The starting design is a 63-residue minibinder against a PPM-type phosphatase domain-containing protein from Campylobacterales. Structures and binding outcomes here all come from a computer model, not from measurement.

Target sequence: MACISHSFTHPGHVRMNNEDAYFTNDDSGLWIVCDGMGGHQEGNFASHLVTDIFEQIELRGSFDQKIEAITSQFYNIHRILQKKVHKLGNNAVIGTTLVLLLIEGEQAVSIHCGDSRCYVYRNNTLSMVTQDHARNIPSETGERKALTKALCAPGELSLEVKKFITKKNDVFLLCSDGFYDNLSHTLIKEGMDVDILEEGMHLMCSKVLSGVADDNLTATLVGVK

Starting design: MKKYEVVKAVIKNGKLKALLEDEDGNLKEVVVPVDENKDDFAVYFEEDDGDDDIRIFLLFKRR

This is the structural model for those sequences.
């Protein structure tokens, strides 16, 4: 089975910098979206470290060996980021979410940490492969979303790994919250129900950018052929 | 090492107040000062009563 993809990234209308990052390799069946954190000077360091490292490596061996290689790289990246935070001092915030999809034949795996998402569209049904590592916390000004996991969070890295079977004509969406927070379930479903990925992406991104778009937005559509 | 889940949490009067539950169902309350007007900020706390380390991580993205 062959896969094709189409990606989009945009800083939105408010942010000065784009702290999201993405990586795609259709030939190896690997796609990643990251939502970086840490302010304008440090916010893209973590997300780009992830994508830079994955541009330098070649996955080899069995599907399970590739999963282990991927998770080992994330543990290495986590350690690198923790060292950087230590050098910067106690007030530094550096980190990133990640959502990763690997497909080889009919074998698929999602690996994620944080609130970036993977959706699958199959047989006229839109489903989330991932569950957000986040919770809503009441405050005097309303609700605040807080991540419960992220790359570079203090302590040991906790990755959620889900293996599953993919089928021909599956469409996947990997995205940051600046993309999905501004789209209804119905509109995401419409954007994924397409023969041409670029047209689905245009539909969804045009909707996001027609609004406030106060956060960075990044998405990758993957079609299984 | 004990693992805790956040049962509930609230920000009020510049403080994060969280109720935690361990694997055995034991409850513990923690209170941490926060400034919700800052850009990105994280809340991380450790056990300070001589027990196992408690580590809770909450990262609040800027608005």
């Amino acid at each position: 089975m062959a896969c094709i993809s189409h990606s989009f990234t945009h800083p939105g209308h408010v942010r000065m910098n784009n702290e999201d990052a993405y990586f795609t390799n259709d030939d190896s069946g690997l796609w990643i979206v990251c939502d970086g954190m840490g302010g304008h000077q440090e916010g893209n360091f973590a997300s780009h470290l992830v994508t830079d490292i994955f541009e330098q490596i070649e996955l080899r061996g069995s599907f399970d060996q590739k999963i282990e290689a991927i998770t080992s790289q994330f543990y290495n990246i986590h350690r690198i980021l923790q060292k950087k935070v230590h050098k910067l001092g106690n007030n530094a915030v550096i980190g990133t979410t990640l959502v990763l999809l690997l497909i080889e034949g009919e074998q698929a795996v999602s690996i994620h940490c944080g609130d970036s998402r993977c959706y699958v569209y199959r047989n006229n049904t839109l489903s989330m492969v991932t569950q957000d590592h986040a919770r809503n916390i009441p405050s005097e000004t309303g609700e605040r979303k807080a991540l419960t996991k992220a790359l570079c969070a203090p302590g040991e890295l906790s990755l959620e790994v889900k293996k599953f079977i993919t089928k021909k004509n599956d469409v996947f969406l990997l995205c940051s919250d600046g993309f999905y927070d501004n789209l209804s379930h119905t509109l995401i479903k419409e954007g994924m129900d397409v023969d041409i990925l670029e047209e689905g992406m245009h539909l969804m991104c045009s909707k996001v950018l027609s609004g406030v778009a106060d956060d960075n937005l990044t998405a990758t559509l993957v079609g299984v052929k | 090492m004990k693992k805790y889940e956040v049962v509930k949490a609230v920000i009020k009067n510049g403080k994060l107040k969280a109720l935690l539950e361990d694997e055995d169902g034991n409850l513990k309350e923690v209170v941490v000062p926060v400034d919700e007007n800052k850009d990105d900020f994280a809340v991380y706390f450790e056990e300070d009563d001589g027990d196992d380390d408690i580590r809770i991580f909450l990262l609040f993205k800027r608005r």

The binder's first strand runs along target Arg135 to Glu140, with a backbone hydrogen bond between binder Ile11 and target Pro138. Its fifth strand, Phe57 to Phe60, lies against target Ile137, Ala146, Leu147 and Pro154. Just beyond it, binder Lys61 forms salt bridges with target Asp35, Asp115 and Asp177. All mutations are in the binder, and each variant is compared with the parent, the best design so far.

## Variant 1

Q: What does Ile11Leu + Arg62Lys + Arg63Tyr do to the starting design?

A: Computed binding is essentially unchanged, and the parent stays. Leu11, in the first strand, keeps isoleucine's contacts with target Ile137, Pro138 and Ser139. In the tail, the mutations remove arginines from beside target Arg15 and Arg144 but also lose their packing, so relieved repulsion and lost contact may cancel.

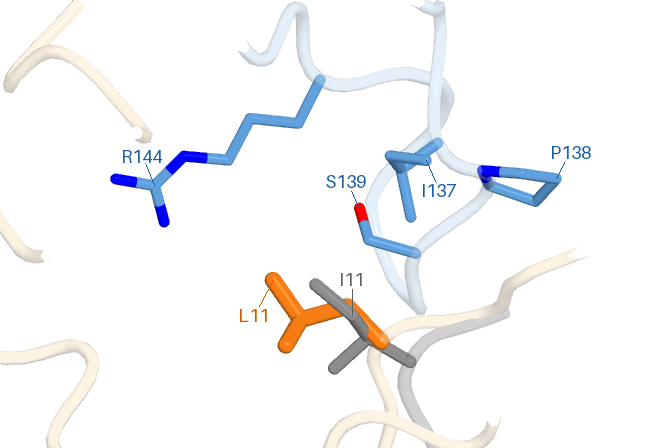
Ile11Leu near target Ile137, Pro138, Ser139 and Arg144, with the old side chain gray, the new one orange and target residues blue. Throughout, dashed lines are the polar contacts of just the one model drawn; a bond that most other predictions lack is treated as absent in the text.

## Variant 2

Q: How does Ile11Lys + Lys61Met + Arg63Lys fare?

A: It is expected to be a much weaker binder, and the model finds no reliable placement for it. Methionine cannot replace Lys61's salt bridges, and Lys11 puts a charge where isoleucine met target Ile137. Either could contribute.

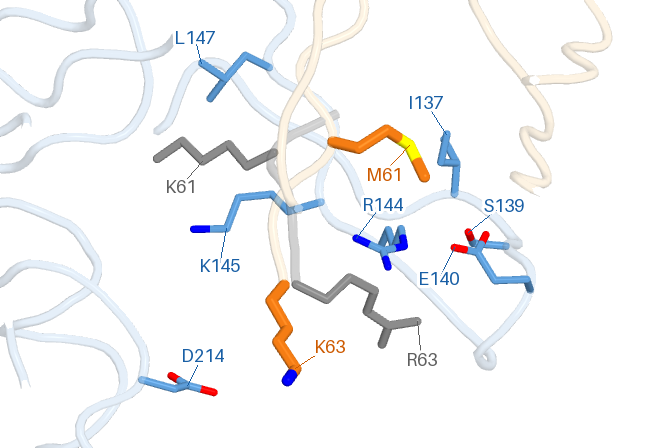
Lys61Met and Arg63Lys, with target residues including Arg144, Lys145 and Leu147.

## Variant 3

Q: What follows from Leu58Lys + Arg63Met?

A: The modelled interaction gets weaker, and how the variant sits is uncertain. Leu58, in the fifth strand, rested on target Ile137 and Ala146, a nonpolar patch likely to suit lysine poorly. Arg63Met is the less obvious suspect, since that arginine was already replaced without net cost.

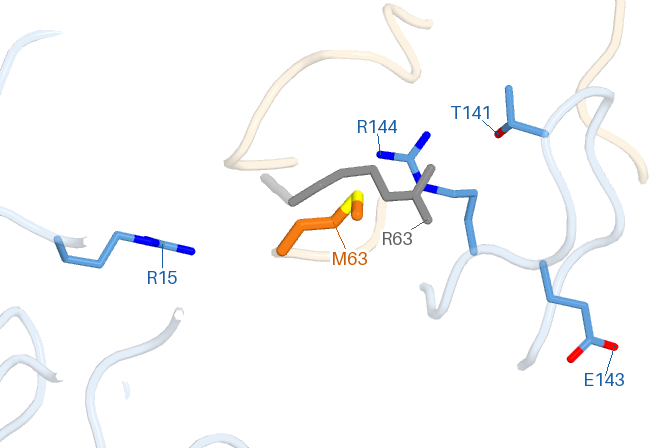
Arg63Met, with target Arg15, Thr141, Glu143 and Arg144.

## Variant 4

Q: How does the model rate Asn13Arg + Leu58His + Lys61Met?

A: The calculation disfavors it. The binder shifts: His58 moves to target Ala153 and Pro154, which binder Phe57 leaves, while Met61 trades the salt bridges for packing on target Ile137 and Ala146. Loop residue 13 loses its hydrogen bond to target Glu140. A new salt bridge from binder Asp39 to target Arg15 apparently cannot compensate.

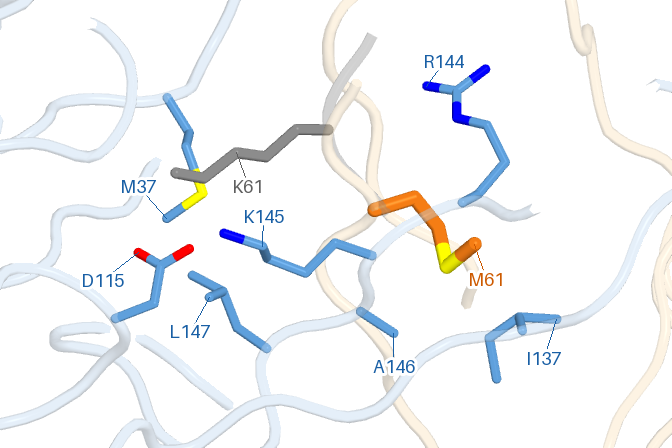
Lys61Met, with target residues including Asp115, Ile137 and Ala146.

## Variant 5

Q: What comes of the loop mutations Asp40Gln + Arg62Pro?

A: Computed binding goes up, and this becomes the parent. Asp40 hydrogen-bonded to target Gly38 but lay near the like-charged target Glu19; neutral Gln40 rests on target Val93 instead. Pro62 keeps the contact with target Arg15 without opposing its charge. Easing repulsion plausibly helps, though the two contributions cannot be separated.

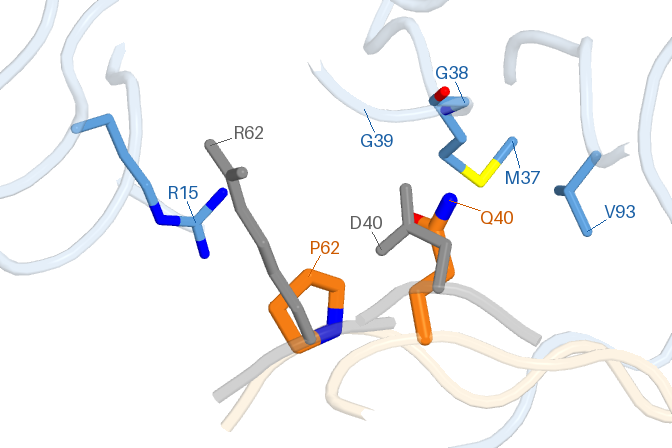
Asp40Gln and Arg62Pro, with target residues including Arg15, Gly38 and Val93.

## Variant 6

Q: What is the effect of Lys8Val + Gln40Asn?

A: Predicted binding falls sharply. Asn40, one carbon shorter than glutamine, only grazes target Gly38 and Val93, suggesting that reach matters here. In the first strand, Val8 loses lysine's faint contact with target Arg135. These small changes do not fully explain so large a drop.

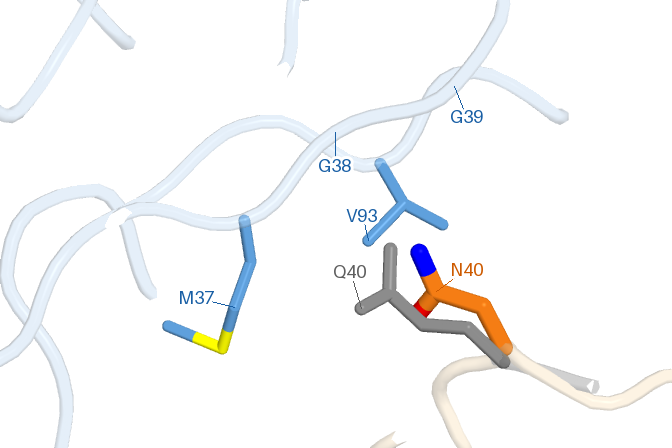
Gln40Asn, with target Met37, Gly38, Gly39 and Val93.

## Variant 7

Q: Where does Val6Ser + Phe60Leu leave the design?

A: It is far less likely to bind, by the model. Ser6 keeps a backbone hydrogen bond to target Arg135 but no longer packs against it, and binder Val7 loses its own bond there. Leu60 still meets target Arg144 and Ala146 but misses Ile137, which the larger ring reached. Both strands seem to lose nonpolar contact.

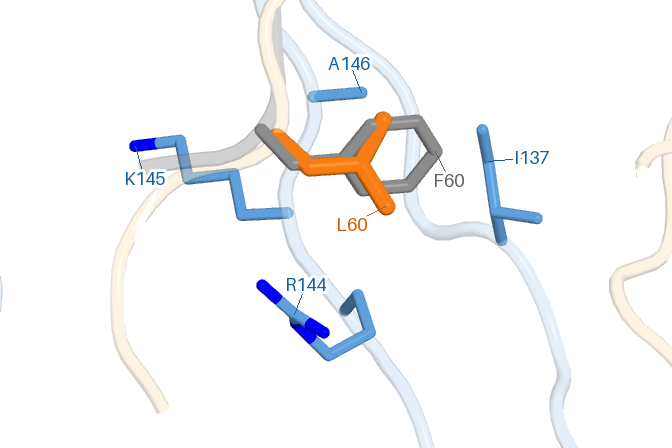
Phe60Leu, with target Ile137, Arg144, Lys145 and Ala146.

## Variant 8

Q: How does Leu27Lys + Glu36Asp compare with the parent?

A: It is expected to be a stronger binder, and both mutations carry forward. In the parent, loop residue Glu36 sat near the like-charged target Glu140. The shorter Asp36 hydrogen-bonds to target Ser139 and Thr141 and forms a salt bridge with target Arg144. Position 27, in the third strand, makes no lasting target contact either way, so Asp36 is the likelier contributor.

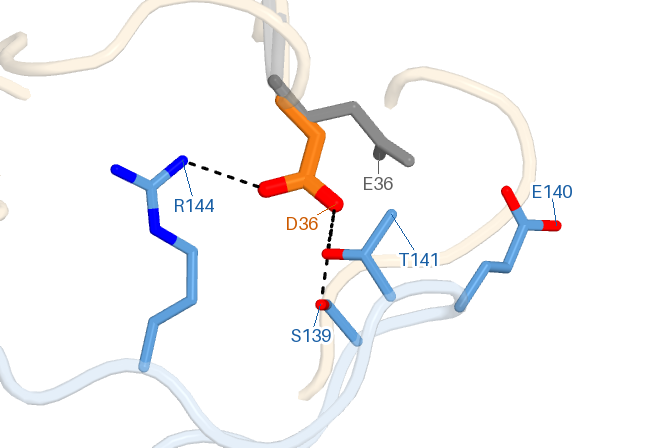
Glu36Asp, with target Ser139, Glu140, Thr141 and Arg144.

## Variant 9

Q: What happens with Asn13Asp + Asp36Glu?

A: The calculation rates it about level with the parent, which stays. Glu36 gives up aspartate's polar bonds and only brushes target Arg144, while Asp13 swaps a hydrogen bond to target Glu140 for a nearby like charge. The contacts do not explain the tie, which cautions against crediting Asp36 alone for the previous gain.

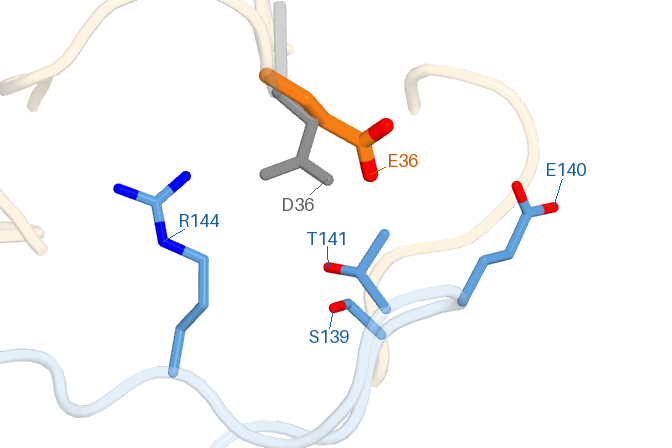
Asp36Glu, with target Ser139, Glu140, Thr141 and Arg144.

## Variant 10

Q: What results from Asp36Gln + Lys61Asn?

A: Computed binding goes down. Gln36 exchanges its bonds with target Ser139, Thr141 and Arg144 for one to Glu140. Short, neutral Asn61 makes a backbone hydrogen bond to target Arg144 but loses the aspartate salt bridges. Since position 36 has just tolerated losing its bonds, Lys61 may be the costlier loss.

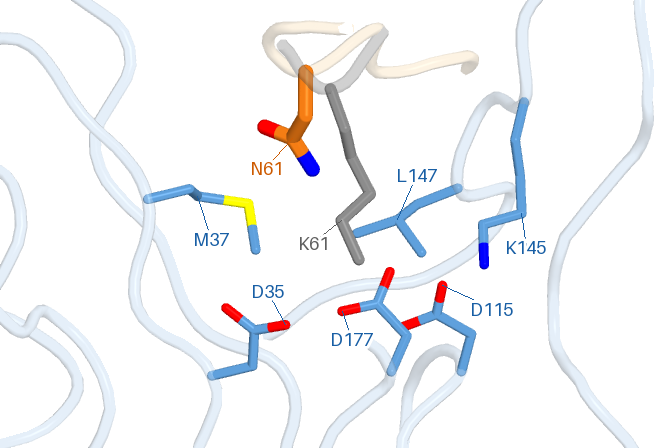
Lys61Asn, with target residues including Asp35, Asp115 and Asp177.

## Variant 11

Q: How do the strand mutations Leu16Met + Leu58Ile turn out?

A: The variant is disfavored by the calculation. Ile58 retains target Ile137 but loses Ala146, and Met16 loses leucine's slight touch on target Ile137. Isoleucine branches nearer the backbone than leucine, so shape may matter at 58 as well as hydrophobicity.

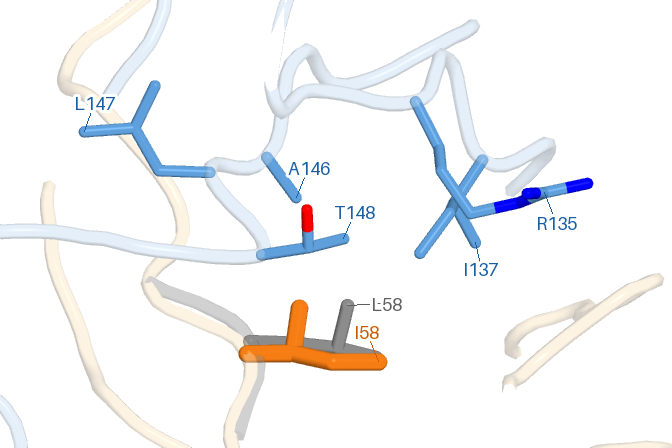
Leu58Ile, with target residues including Ile137 and Ala146.

## Variant 12

Q: What does the model make of Lys38Met + Leu59Val?

A: It predicts a weaker binder. In the loop, Met38 preserves the backbone hydrogen bond to target Arg144. Val59, in the fifth strand, still touches target Met37 and pairs with the backbone of target Leu147, but no longer packs against that leucine. The shorter side chain is a plausible cause.

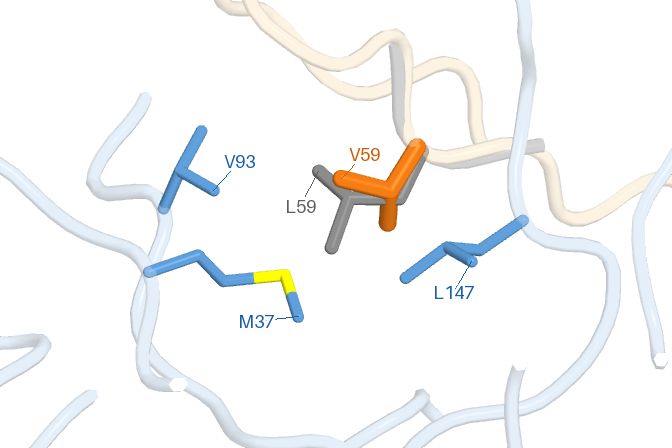
Leu59Val, with target Met37, Val93 and Leu147.

## Variant 13

Q: What is the outcome of Ala9Val + Val10Phe in the first strand?

A: The modelled interaction gets much weaker. Val9 still meets target Ile137, but Phe10 hardly reaches target Pro138, where valine packed. Binder Val7, Lys12 and Asp36 lose contacts with target Arg135, Glu140 and Ser139, respectively. The extra bulk may unseat the strand.

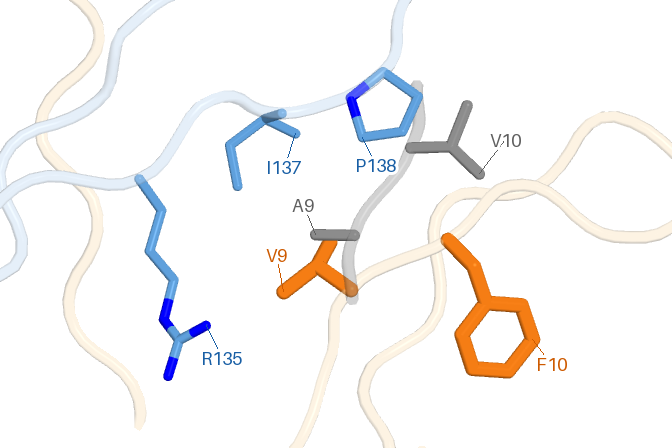
Ala9Val and Val10Phe, with target Arg135, Ile137 and Pro138.

## Variant 14

Q: How does Asp39Ile + Leu58Val perform?

A: Computed binding drops steeply. Ile39 gains packing on target Met37, Gly38 and Val93, but the backbone hydrogen bonds from binder loop residues 38 and 39 to target Arg144 disappear. The smaller Val58 only skims target Ile137 and Ala146. New nonpolar contacts apparently cannot offset these losses.

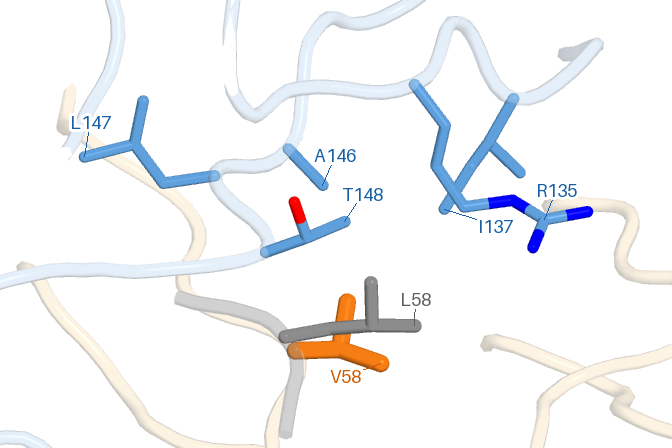
Leu58Val, with target residues including Ile137, Ala146 and Leu147.

## Variant 15

Q: What is predicted for Lys8Asn + Phe60Glu + Lys61Leu?

A: The calculation strongly disfavors it and gives no trustworthy bound arrangement. Glu60 replaces the ring that covered target Ile137 and Ala146 with a charge, and Leu61 cannot form salt bridges with the target aspartates. Both look more disruptive than the change at Lys8, which scarcely met target Arg135, but none is tested alone.

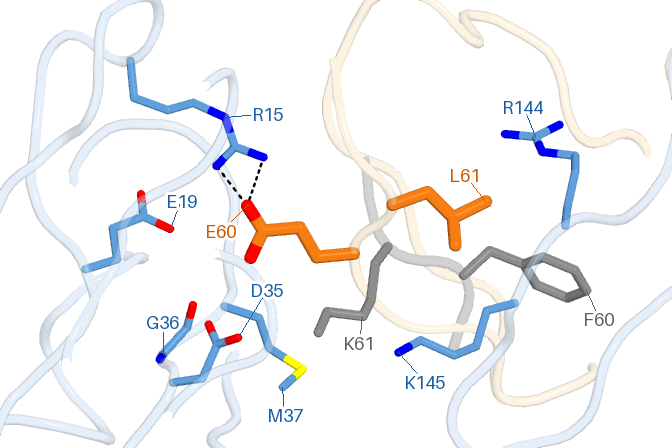
Phe60Glu and Lys61Leu, with target residues including Asp35, Arg144 and Lys145.

## Variant 16

Q: What does Val6Ile + Leu20Val + Ala42Met bring?

A: This variant is more likely to bind, by the model, and becomes the parent. In the fourth strand, Ala42 only grazed target Val93, whereas the longer Met42 reaches target Pro154. Ile6 keeps packing on target Arg135, though without valine's backbone hydrogen bond. Position 20, in the second strand, stays off the interface. The added nonpolar contact may explain the shared gain.

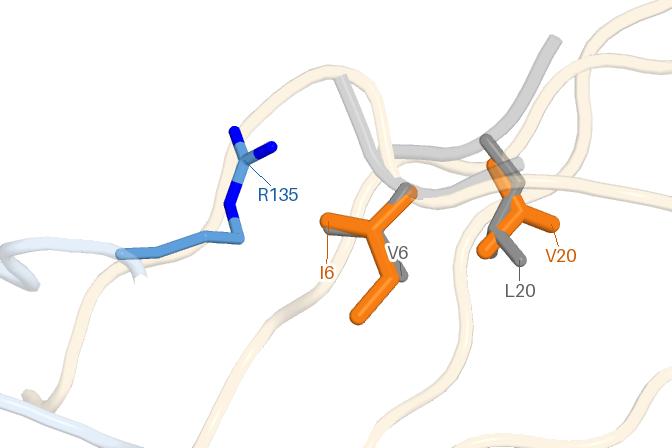
Val6Ile and Leu20Val, with target Arg135.

## Variant 17

Q: How does Val10Phe + Leu59Ser fare?

A: It is expected to be a far weaker binder, with no dependable position on the target. Small, polar serine is unlikely to replace leucine's packing on target Met37 and Leu147, and phenylalanine may again fit poorly by target Pro138. Either could be responsible.

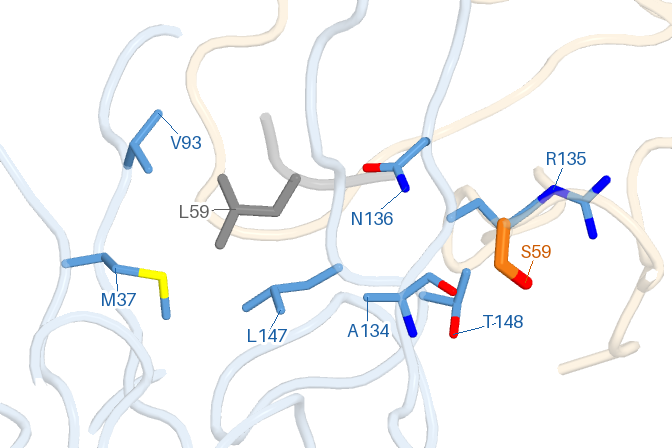
Leu59Ser, with the variant laid onto the earlier design's pose, and target residues including Met37 and Leu147.

## What the predictions favor

The best design is variant 16, carrying Val6Ile + Leu20Val + Leu27Lys + Glu36Asp + Asp40Gln + Ala42Met + Arg62Pro. It is predicted to bind far better than the start, and the model is confident in its interface.

Final design: MKKYEIVKAVIKNGKLKALVEDEDGNKKEVVVPVDDNKDQFMVYFEEDDGDDDIRIFLLFKPR

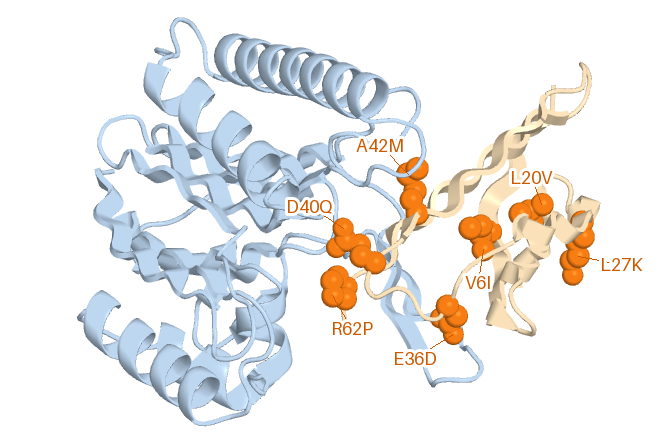
The final complex, with the target pale blue, the binder pale orange and side chains that differ from the start as orange spheres.

Because mutations came in groups, preferences at single positions are inferences. The predictions favor a nonpolar fifth strand: Phe57 by target Ala153 and Pro154, leucine at 58 by target Ala146, leucine at 59 against target Met37 and Leu147, and an aromatic ring at 60 reaching target Ile137. Next to it, Lys61 supplies a long, positive side chain for target Asp35, Asp115 and Asp177. Every variant replacing any of residues 58 to 61 has weaker computed binding.

Along the first strand, the model favors valine or isoleucine at 6 against target Arg135, compact residues at 9 and 10, and isoleucine or leucine at 11. Around the edges, it favors Gln40 reaching target Val93, Met42 reaching target Pro154, uncharged Pro62 beside target Arg15, and an acidic residue at 36 near target Arg144.

The changes to avoid, by these predictions, are neutralizing Lys61, shortening or charging the nonpolar side chains of the fifth strand, and adding bulk at positions 9 and 10.